Editing an antibody against an Oceanobacillus Ltp-like protein

The target is a putative host cell surface-exposed lipoprotein from Oceanobacillus with an Ltp-like helix-turn-helix region, or possibly one domain of it: MSVSQENAIRQAESYLDFSAFSKSGLIEQLEYEGFSKEDATFAVENIEVDWRAQAVLHAESYLDFSGFSRSGLIDQLLYEGHSEADANYAAEQVGL

The starting binder is an antibody Fv: VH: EVQLVESGGALVQPGRSLRLSCAASGFTIKLDNMHWVRQAPGKGLEWVSGILADDGYVGYADSVKGRFTISRDNAKNSLYLQVNSLRAEDTALYYCVKFYQDSGSTSTSSNYETYWGQGTLVTVSS VL: DIVMTQFPLSLPVTPGEPASISCRSSQSLLRPLGGDRLDWYLQKPGQSPQLLIYLASNRSSGVPDRFSGSGSGTDFTLKISRVEAEDVGVYYCMQYFRGRTFGQGTRLEIK

This is the structural model for those sequences.
């Protein structure tokens, strides 16, 4: 594992400590930080993340201050890169 | 020690604008969801607006949507509320608030603490 | 929108006596995971609000044992087992199941 790959992993874990992400959303965030697509993808694929659980946490973040409908919340989660299955699961788990 | 200090409130005529500021210390504002809550004199609390830590998604109460804009400046560790087209019913003490985040499985900071500033007063009067 | 209704709105209490404040939501605040998204706040005269109870039943740091929260779903209660002079103020419930909405407040006064 290269130093760049190790740094990408540490950065990915740091983001997840503070915010919820979809898999593709976290890769995109790492690219924004200057990591190559290859290193960002490697990092996200080499950490143990329950992406379905991330969708639930992300849904709760949106509900923190907004009165989303079920369909509106699902649309927002899809926009952020969550799968349709995970977005629907998240809406169910937050009670919508 | 977490501190929130609001400023920018004033006495203004209807239709005018103000920019409310909230200086944060003791934490990094970009890492938390931030909120504005207001309280009209002698009345209850009303959530006004919020901004998410991660993607900067913003929410507004229906009563202020289209007139108010929340933003933050991470370099200055500050939260702002631009309040336009002010009406008499916007008269209130405006609080900057850091509500606790209900921790998920990945959060290491499960602190059930909520912090409020002292408030900044906006009075809208003819 | 979720409507939060408190009762009573005014609560005069003799020092040393118990007090009870009710909060009702227009829909359930219970998530499948993590419990009811209902907090209680106290605003003492001239002060900013302070968190008393989080997630319906948990006392915030430094809150005396005489305060307790109970209930689930749509009906919630804050109890003070023995009211003291320092408990004077306005009590608010707040939901954050979807958005953030406060009850109207219950003004507690010593009589």
């Amino acid at each position: 594992m290269s130093v760049s790959q190790e740094n990408a992993i540490r950065q990915a874990e740091s983001y997840l400590d503070f915010s919820a992400f979809s898999k593709s959303g976290l890769i995109e965030q790492l690219e924004y930080e200057g990591f190559s697509k290859e290193d960002a993808t490697f990092a996200v694929e080499n950490i143990e993340v329950d992406w379905r659980a991330q969708a639930v946490l992300h849904a709760e973040s949106y509900l923190d201050f907004s009165g989303f409908s079920r369909s509106g919340l699902i649309d927002q989660l899809l926009y952020e890169g969550h799968s349709e299955a995970d977005a629907n699961y998240a809406a169910e788990q937050v009670g919508l | 020690e977490v501190q929130l200090v609001e400023s920018g409130g004033a006495l203004v005529q209807p239709g005018r604008s103000l920019r409310l500021s909230c200086a944060a210390s003791g934490f990094t504002i970009k890492l938390d969801n931030m909120h504005w809550v207001r309280q009209a004199p002698g009345k209850g609390l009303e959530w006004v607006s919020g901004i998410l830590a991660d993607d900067g998604y913003v929410g507004y109460a229906d009563s202020v949507k289209g007139r108010f804009t929340i933003s933050r400046d991470n370099a200055k560790n500050s939260l702002y509320l631009q309040v336009n087209s002010l009406r008499a019913e916007d008269t209130a003490l405006y609080y900057c608030v850091k509500f606790y985040q209900d921790s998920g499985s990945t959060s290491t900071s499960s602190n059930y603490e909520t912090y409020w500033g002292q408030g900044t007063l906006v009075t809208v009067s003819s | 929108d979720i409507v939060m209704t408190q009762f009573p709105l005014s609560l005069p209490v003799t020092p040393g006596e118990p007090a009870s404040i009710s909060c009702r939501s227009s829909q359930s605040l219970l998530r499948p995971l993590g419990g009811d998204r209902l907090d209680w706040y106290l605003q003492k005269p001239g002060q900013s609000p302070q968190l008393l109870i989080y997630l319906a039943s948990n006392r915030s740091s430094g809150v005396p044992d005489r305060f307790s929260g109970s209930g689930s779903g749509t009906d919630f209660t804050l109890k003070i087992s023995r009211v003291e002079a320092e408990d004077v103020g306005v009590y608010y419930c707040m939901q954050y199941f979807r958005g953030r909405t406060f009850g109207q407040g219950t003004r507690l006064e010593i009589k």

Heavy- and light-chain residues carry the prefixes H: and L:, target residues have none, and numbering runs sequentially along each chain. Every structure and outcome here reflects a prediction of the interface, and none comes from a laboratory measurement.

The site is largely helical. H:H35, H:W47, H:L52 and H:Y57 gather around an aromatic patch of Y62, F65 and F68, while H:L31 rests on F18. Two target acids find partners in the light chain: E60 pairs with L:R31 and L:R37, and D64 with L:R100. Each design is built on and compared with the parent sequence, which begins as this antibody and is replaced whenever a design improves on it.

What happens when H:D55N removes a charge in CDR-H2 and L:R37E reverses one in CDR-L1? The design is predicted to bind worse. H:D55 sits near the like-charged E80 in the parent sequence, and L:R37 forms a salt bridge with E60. The edited antibody cannot be placed reliably, but setting an acid opposite E60 may cost more than any relief near E80 returns.

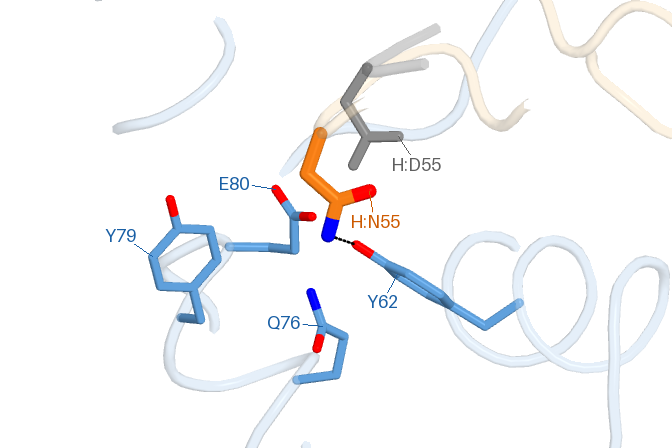
H:D55N is shown near Y62, Q76, Y79 and E80, with the old side chain gray, the new one orange and target residues blue. In every panel, a dashed line is a polar contact in that particular model; the discussion ignores those that don't recur across predictions.

How do H:L31K in CDR-H1 and H:L52F and H:G59L in CDR-H2 fare together? The modelled interaction gets much weaker, with no dependable binding arrangement. Originally H:L31 lies against F18, H:L52 fits against S61, Y62 and F65, and H:G59 just brushes F65. Charge beside F18 or crowding around F65 could be responsible.

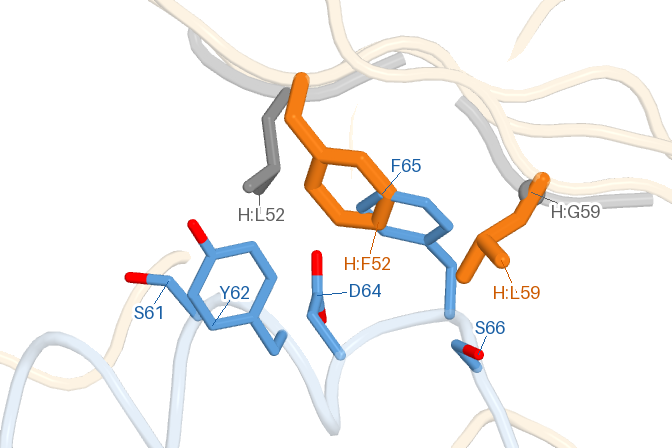
H:L52F and H:G59L are overlaid on the parent sequence's pose beside S61, Y62 and F65.

What about H:G50V in CDR-H2, H:Q101K in CDR-H3 and L:F97L in CDR-L3? This set is computed to be strongly unfavorable. Before editing, H:G50 grazes F65, H:Q101 has no lasting partner and L:F97 leans on G95. The new contacts are uncertain, though a branched valine may not fit where glycine does.

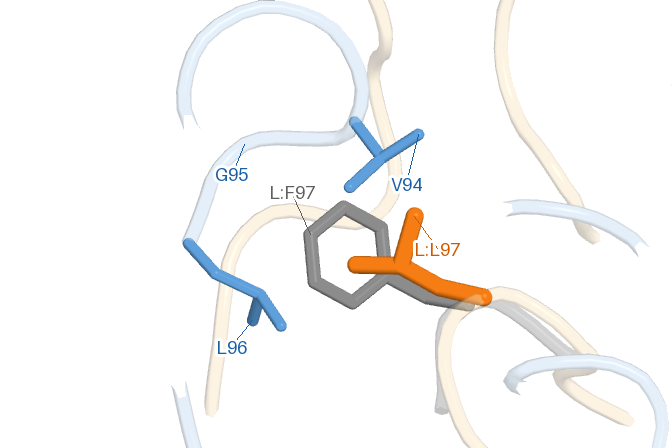
L:F97L is superimposed on the parent sequence's pose near V94, G95 and L96.

Where do H:N33F in CDR-H1, H:L52F, and L:P32G in CDR-L1 lead? They are expected to hurt a great deal, and leave the pose unresolved. Phenylalanine cannot reproduce the hydrogen bond from H:N33 to D64, and glycine lacks the proline ring that meets Q93, V94 and G95. H:L52F again accompanies a large loss, but its share is unknown.

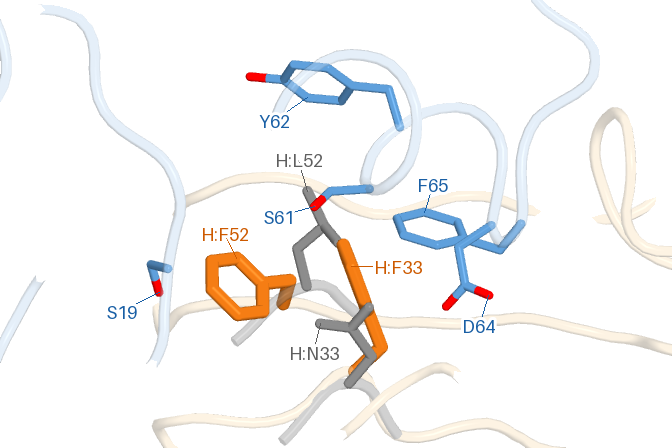
H:L52F and H:N33F are laid onto the parent sequence's pose next to Y62, D64 and F65.

Does the single CDR-H1 edit H:H35E make a difference? Predicted binding stays about the same, and the edit is not kept. Glutamate still packs against F65 but gives up the histidine's hydrogen bond to D64, while H:D55 comes into contact with E80. That hydrogen bond seems dispensable.

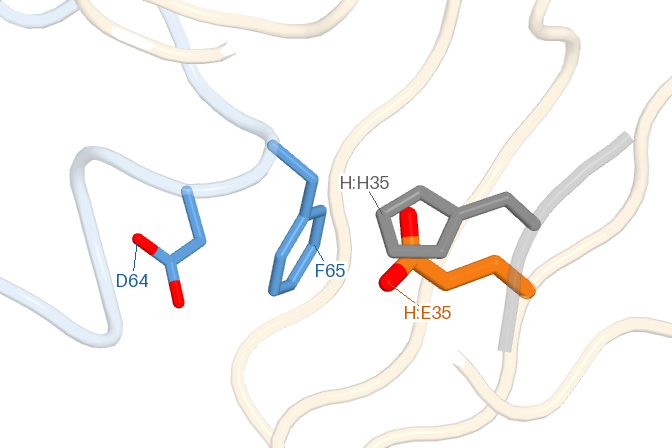
H:H35E appears with target residues D64 and F65.

What follows from pairing H:G50D with H:S107Y in CDR-H3? The design is predicted to bind far worse. The original small residues make only glancing contact, H:G50 with F65 and H:S107 with D17. No trustworthy pose emerges, so an acid buried beside F65 and an oversized tyrosine both remain possible causes.

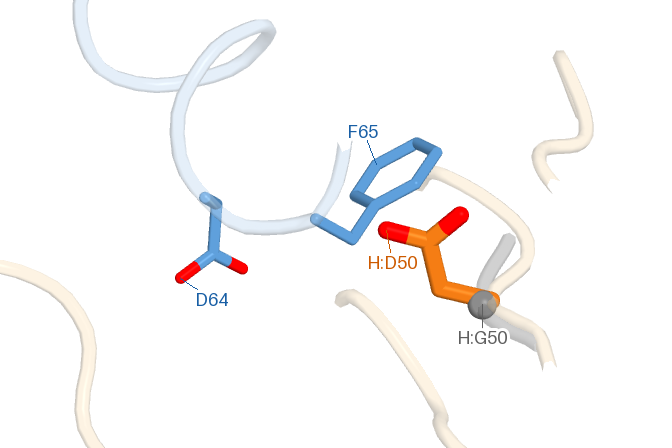
H:G50D is overlaid on the parent sequence's pose beside D64 and F65.

What does H:G104W, a large ring in CDR-H3, do? The modelled interaction is essentially unchanged, so the parent sequence stands. Tryptophan packs against L57, which glycine hardly reaches, but L:P32 loses contact with V94. The gain and loss may cancel.

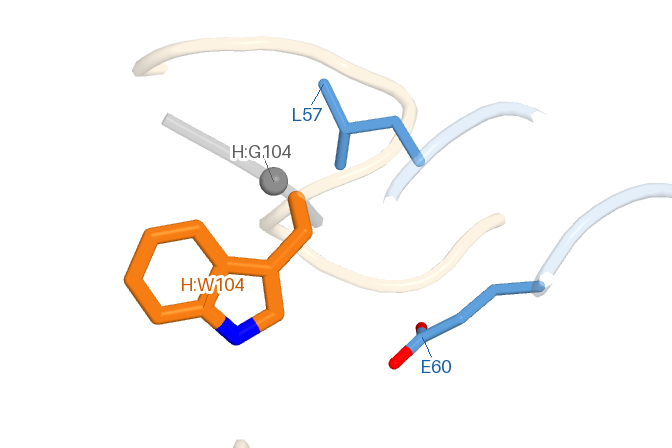
H:G104W is drawn with L57 and E60.

And what does H:D54F do in CDR-H2? It is predicted to bind far better, and becomes the parent sequence. Aspartate only skims S19, whereas phenylalanine settles against Y15, S19, F21 and Q29. This lone edit probably works by filling a partly aromatic hollow that a short, charged side chain suits poorly.

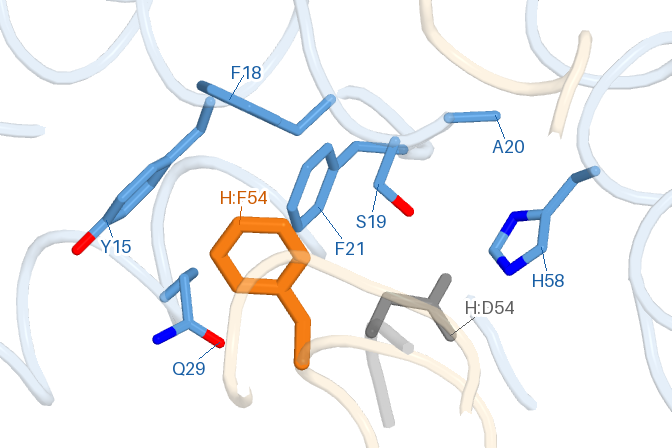
H:D54F is shown among Y15, S19, F21 and Q29.

How does the antibody respond to H:K30G and H:L31F in CDR-H1 with L:R98V in CDR-L3? The combination is computed to be roughly neutral and is set aside. The salt bridge from H:K30 to E33 disappears, H:F31 meets Y15 and F18 as leucine does, and L:V98 trades arginine's packing on G67 for faint contacts nearby. L:P32 slips off V94, but a new hydrogen bond from the H:G104 backbone to Q54 may offset some losses.

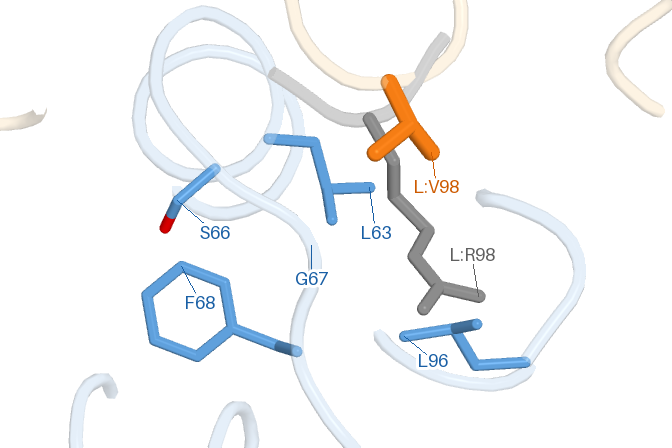
L:R98V appears beside L63, S66, G67 and F68.

Does removing a CDR-H3 side chain with H:S103G matter? Little change in binding is expected, and serine stays. Serine lightly touches F18 and L57, and glycine is similarly marginal at D17 and F18. H:S105 and H:S109 gain hydrogen bonds to the backbone of L16 and D17, respectively, without evident benefit.

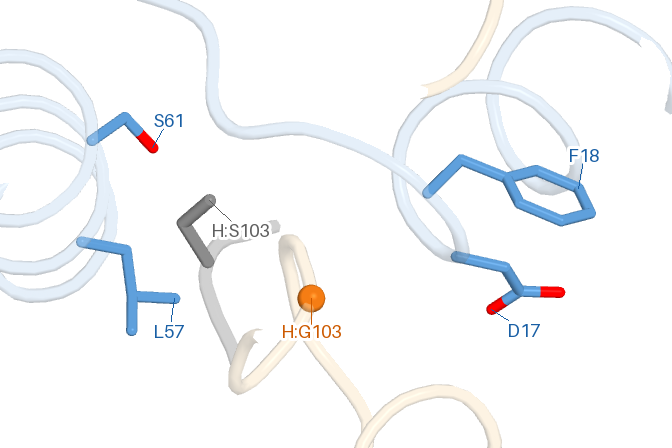
H:S103G is drawn near D17, F18 and L57.

What if H:S103F is combined with H:L52M? The modelled interaction gets stronger, and both edits enter the parent sequence. H:F103 lies against F18, S19 and A20, while flexible H:M52 keeps leucine's contacts with S61, Y62 and F65. L:P32 loses V94. The ring's added packing is the likelier explanation, though neither edit is tested alone.

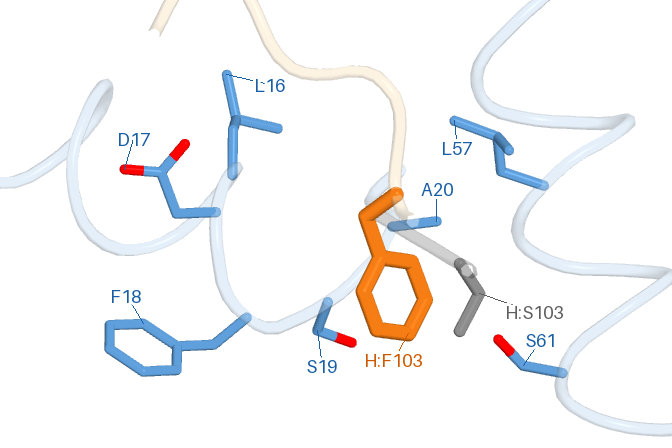
H:S103F is shown with F18, S19, A20 and L57.

How do H:Q101R, L:R37Y and L:R98V act together? They are expected to help, and all three are carried forward. H:R101 exchanges glutamine's hydrogen bond to D64 for one to the D17 backbone and lies along F18. L:Y37 replaces the E60 salt bridge with a hydrogen bond and packing. L:V98 gives up a firm contact with G67 and a hydrogen bond to the F68 backbone. Among other adjustments, H:F54 reaches F18 and H:Y57 bonds to S66, so the credit cannot be assigned to one edit.

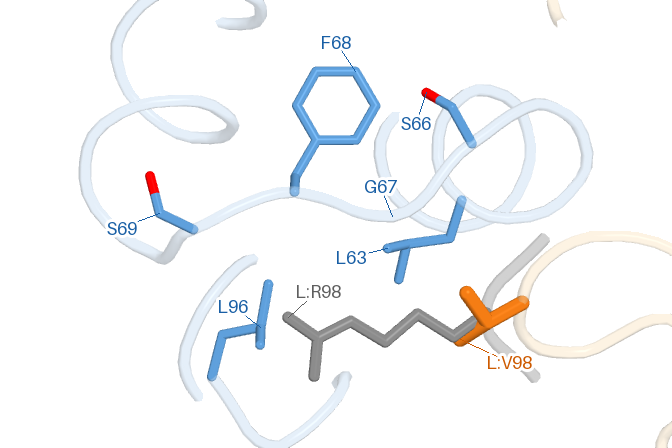
L:R98V is seen near L63, S66, G67 and F68.

What comes of H:F54W, H:G59L and L:Y37F? The design is predicted to bind much worse, and its pose shifts. Tryptophan retains Y15, F18 and S19 but loses F21 and Q29. H:L59 presses on F65, and L:F37, lacking the hydroxyl, lets go of E60. The H:K30 salt bridge also breaks. Added bulk may displace the antibody just as a polar anchor is removed.

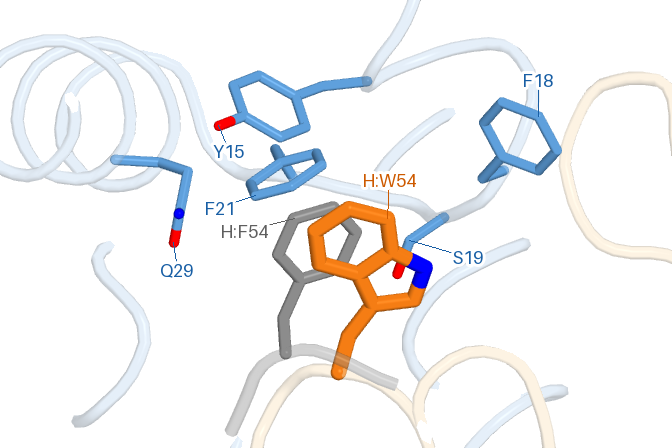
H:F54W appears with Y15, F18, S19, F21 and Q29.

What is the effect of two conservative edits, H:I51V in CDR-H2 and H:T106S in CDR-H3, alongside L:L33W in CDR-L1? They are computed to be unfavorable. The heavy-chain positions have little contact before or after. Where leucine meets L57, tryptophan also reaches A53 and V56 and hydrogen-bonds to E60. However, L:P32 leaves E60 and L:G99 loses its backbone hydrogen bond with D64, suggesting that the ring unsettles the light chain's fit.

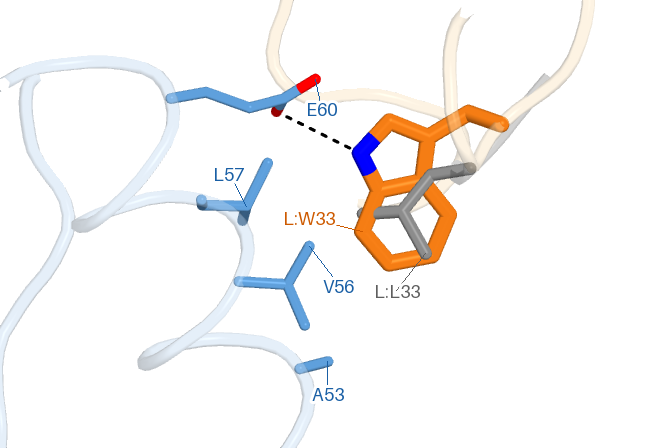
L:L33W is drawn beside A53, V56, L57 and E60.

How does a design with H:F103L, L:Y37K and L:F97P compare? The modelled interaction gets weaker. H:L103 keeps F18 and S19 and adds D17, but loses A20 and L57. Lysine fails to hold E60 despite its opposite charge, and proline gives up the packing on V94. The bond between L:G99 and D64 is lost again, perhaps because proline reshapes that loop.

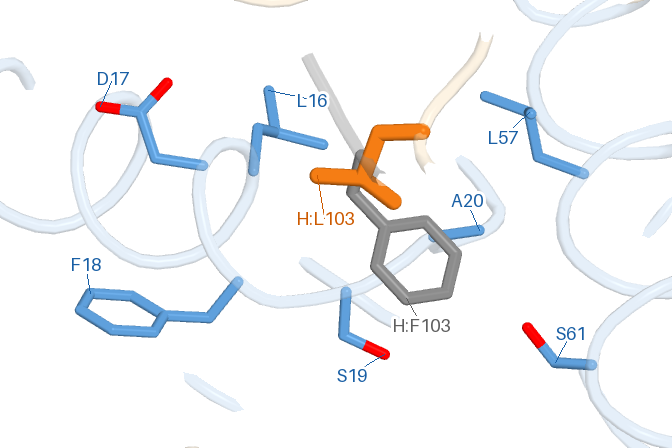
H:F103L is shown near D17, F18, S19, A20 and L57.

What results from H:L31F and H:G50A with H:D102N in CDR-H3? These edits are expected to hurt considerably. H:F31 keeps Y15 and F18, and H:N102, like the aspartate, stays at the margin near L57. Alanine now packs against F65, while H:H35 loses that ring and H:Y57 loses its bond to S66. Since H:L31F also occurs in a neutral design, crowding by the added methyl group is a plausible but unproven cause.

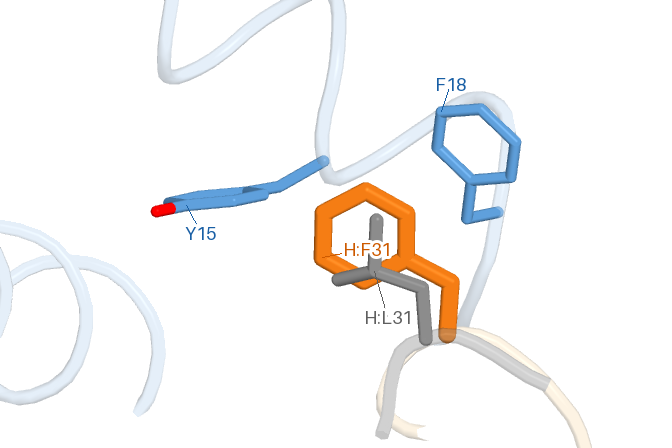
H:L31F appears next to Y15 and F18.

The best design overall carries H:L52M, H:D54F, H:Q101R, H:S103F, L:R37Y and L:R98V. It has a confidently modelled interface and is predicted to bind far better than the start. Its sequence is: VH: EVQLVESGGALVQPGRSLRLSCAASGFTIKLDNMHWVRQAPGKGLEWVSGIMAFDGYVGYADSVKGRFTISRDNAKNSLYLQVNSLRAEDTALYYCVKFYRDFGSTSTSSNYETYWGQGTLVTVSS VL: DIVMTQFPLSLPVTPGEPASISCRSSQSLLRPLGGDYLDWYLQKPGQSPQLLIYLASNRSSGVPDRFSGSGSGTDFTLKISRVEAEDVGVYYCMQYFVGRTFGQGTRLEIK

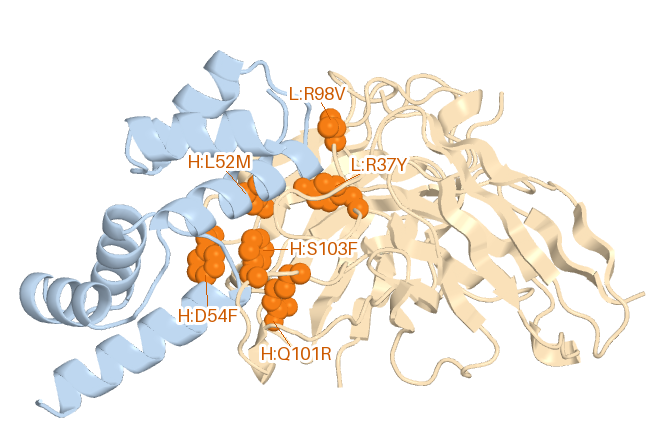
The whole final complex shows the target in pale blue and the binder in pale orange, with side chains that differ from the start as orange spheres.

The predictions favor aromatic packing on the target stretch from Y15 to F21. H:F54 has the clearest support, with H:F103, H:R101 and H:L31 covering the same area. Around Y62 and F65, they favor a nonaromatic hydrophobic residue such as H:M52, beside the ring of H:Y57. The target's acids take polar partners: the L:Y37 hydroxyl for E60, L:R100 and the L:G99 backbone for D64, and H:K30 for E33.

They argue against replacing H:G50 or H:G59, introducing H:L52F, H:F54W or L:L33W, and losing the link from L:Y37 to E60, although each warning comes from combined edits. Extra bulk appears to pay when it fills open space while leaving the main contacts around it in place.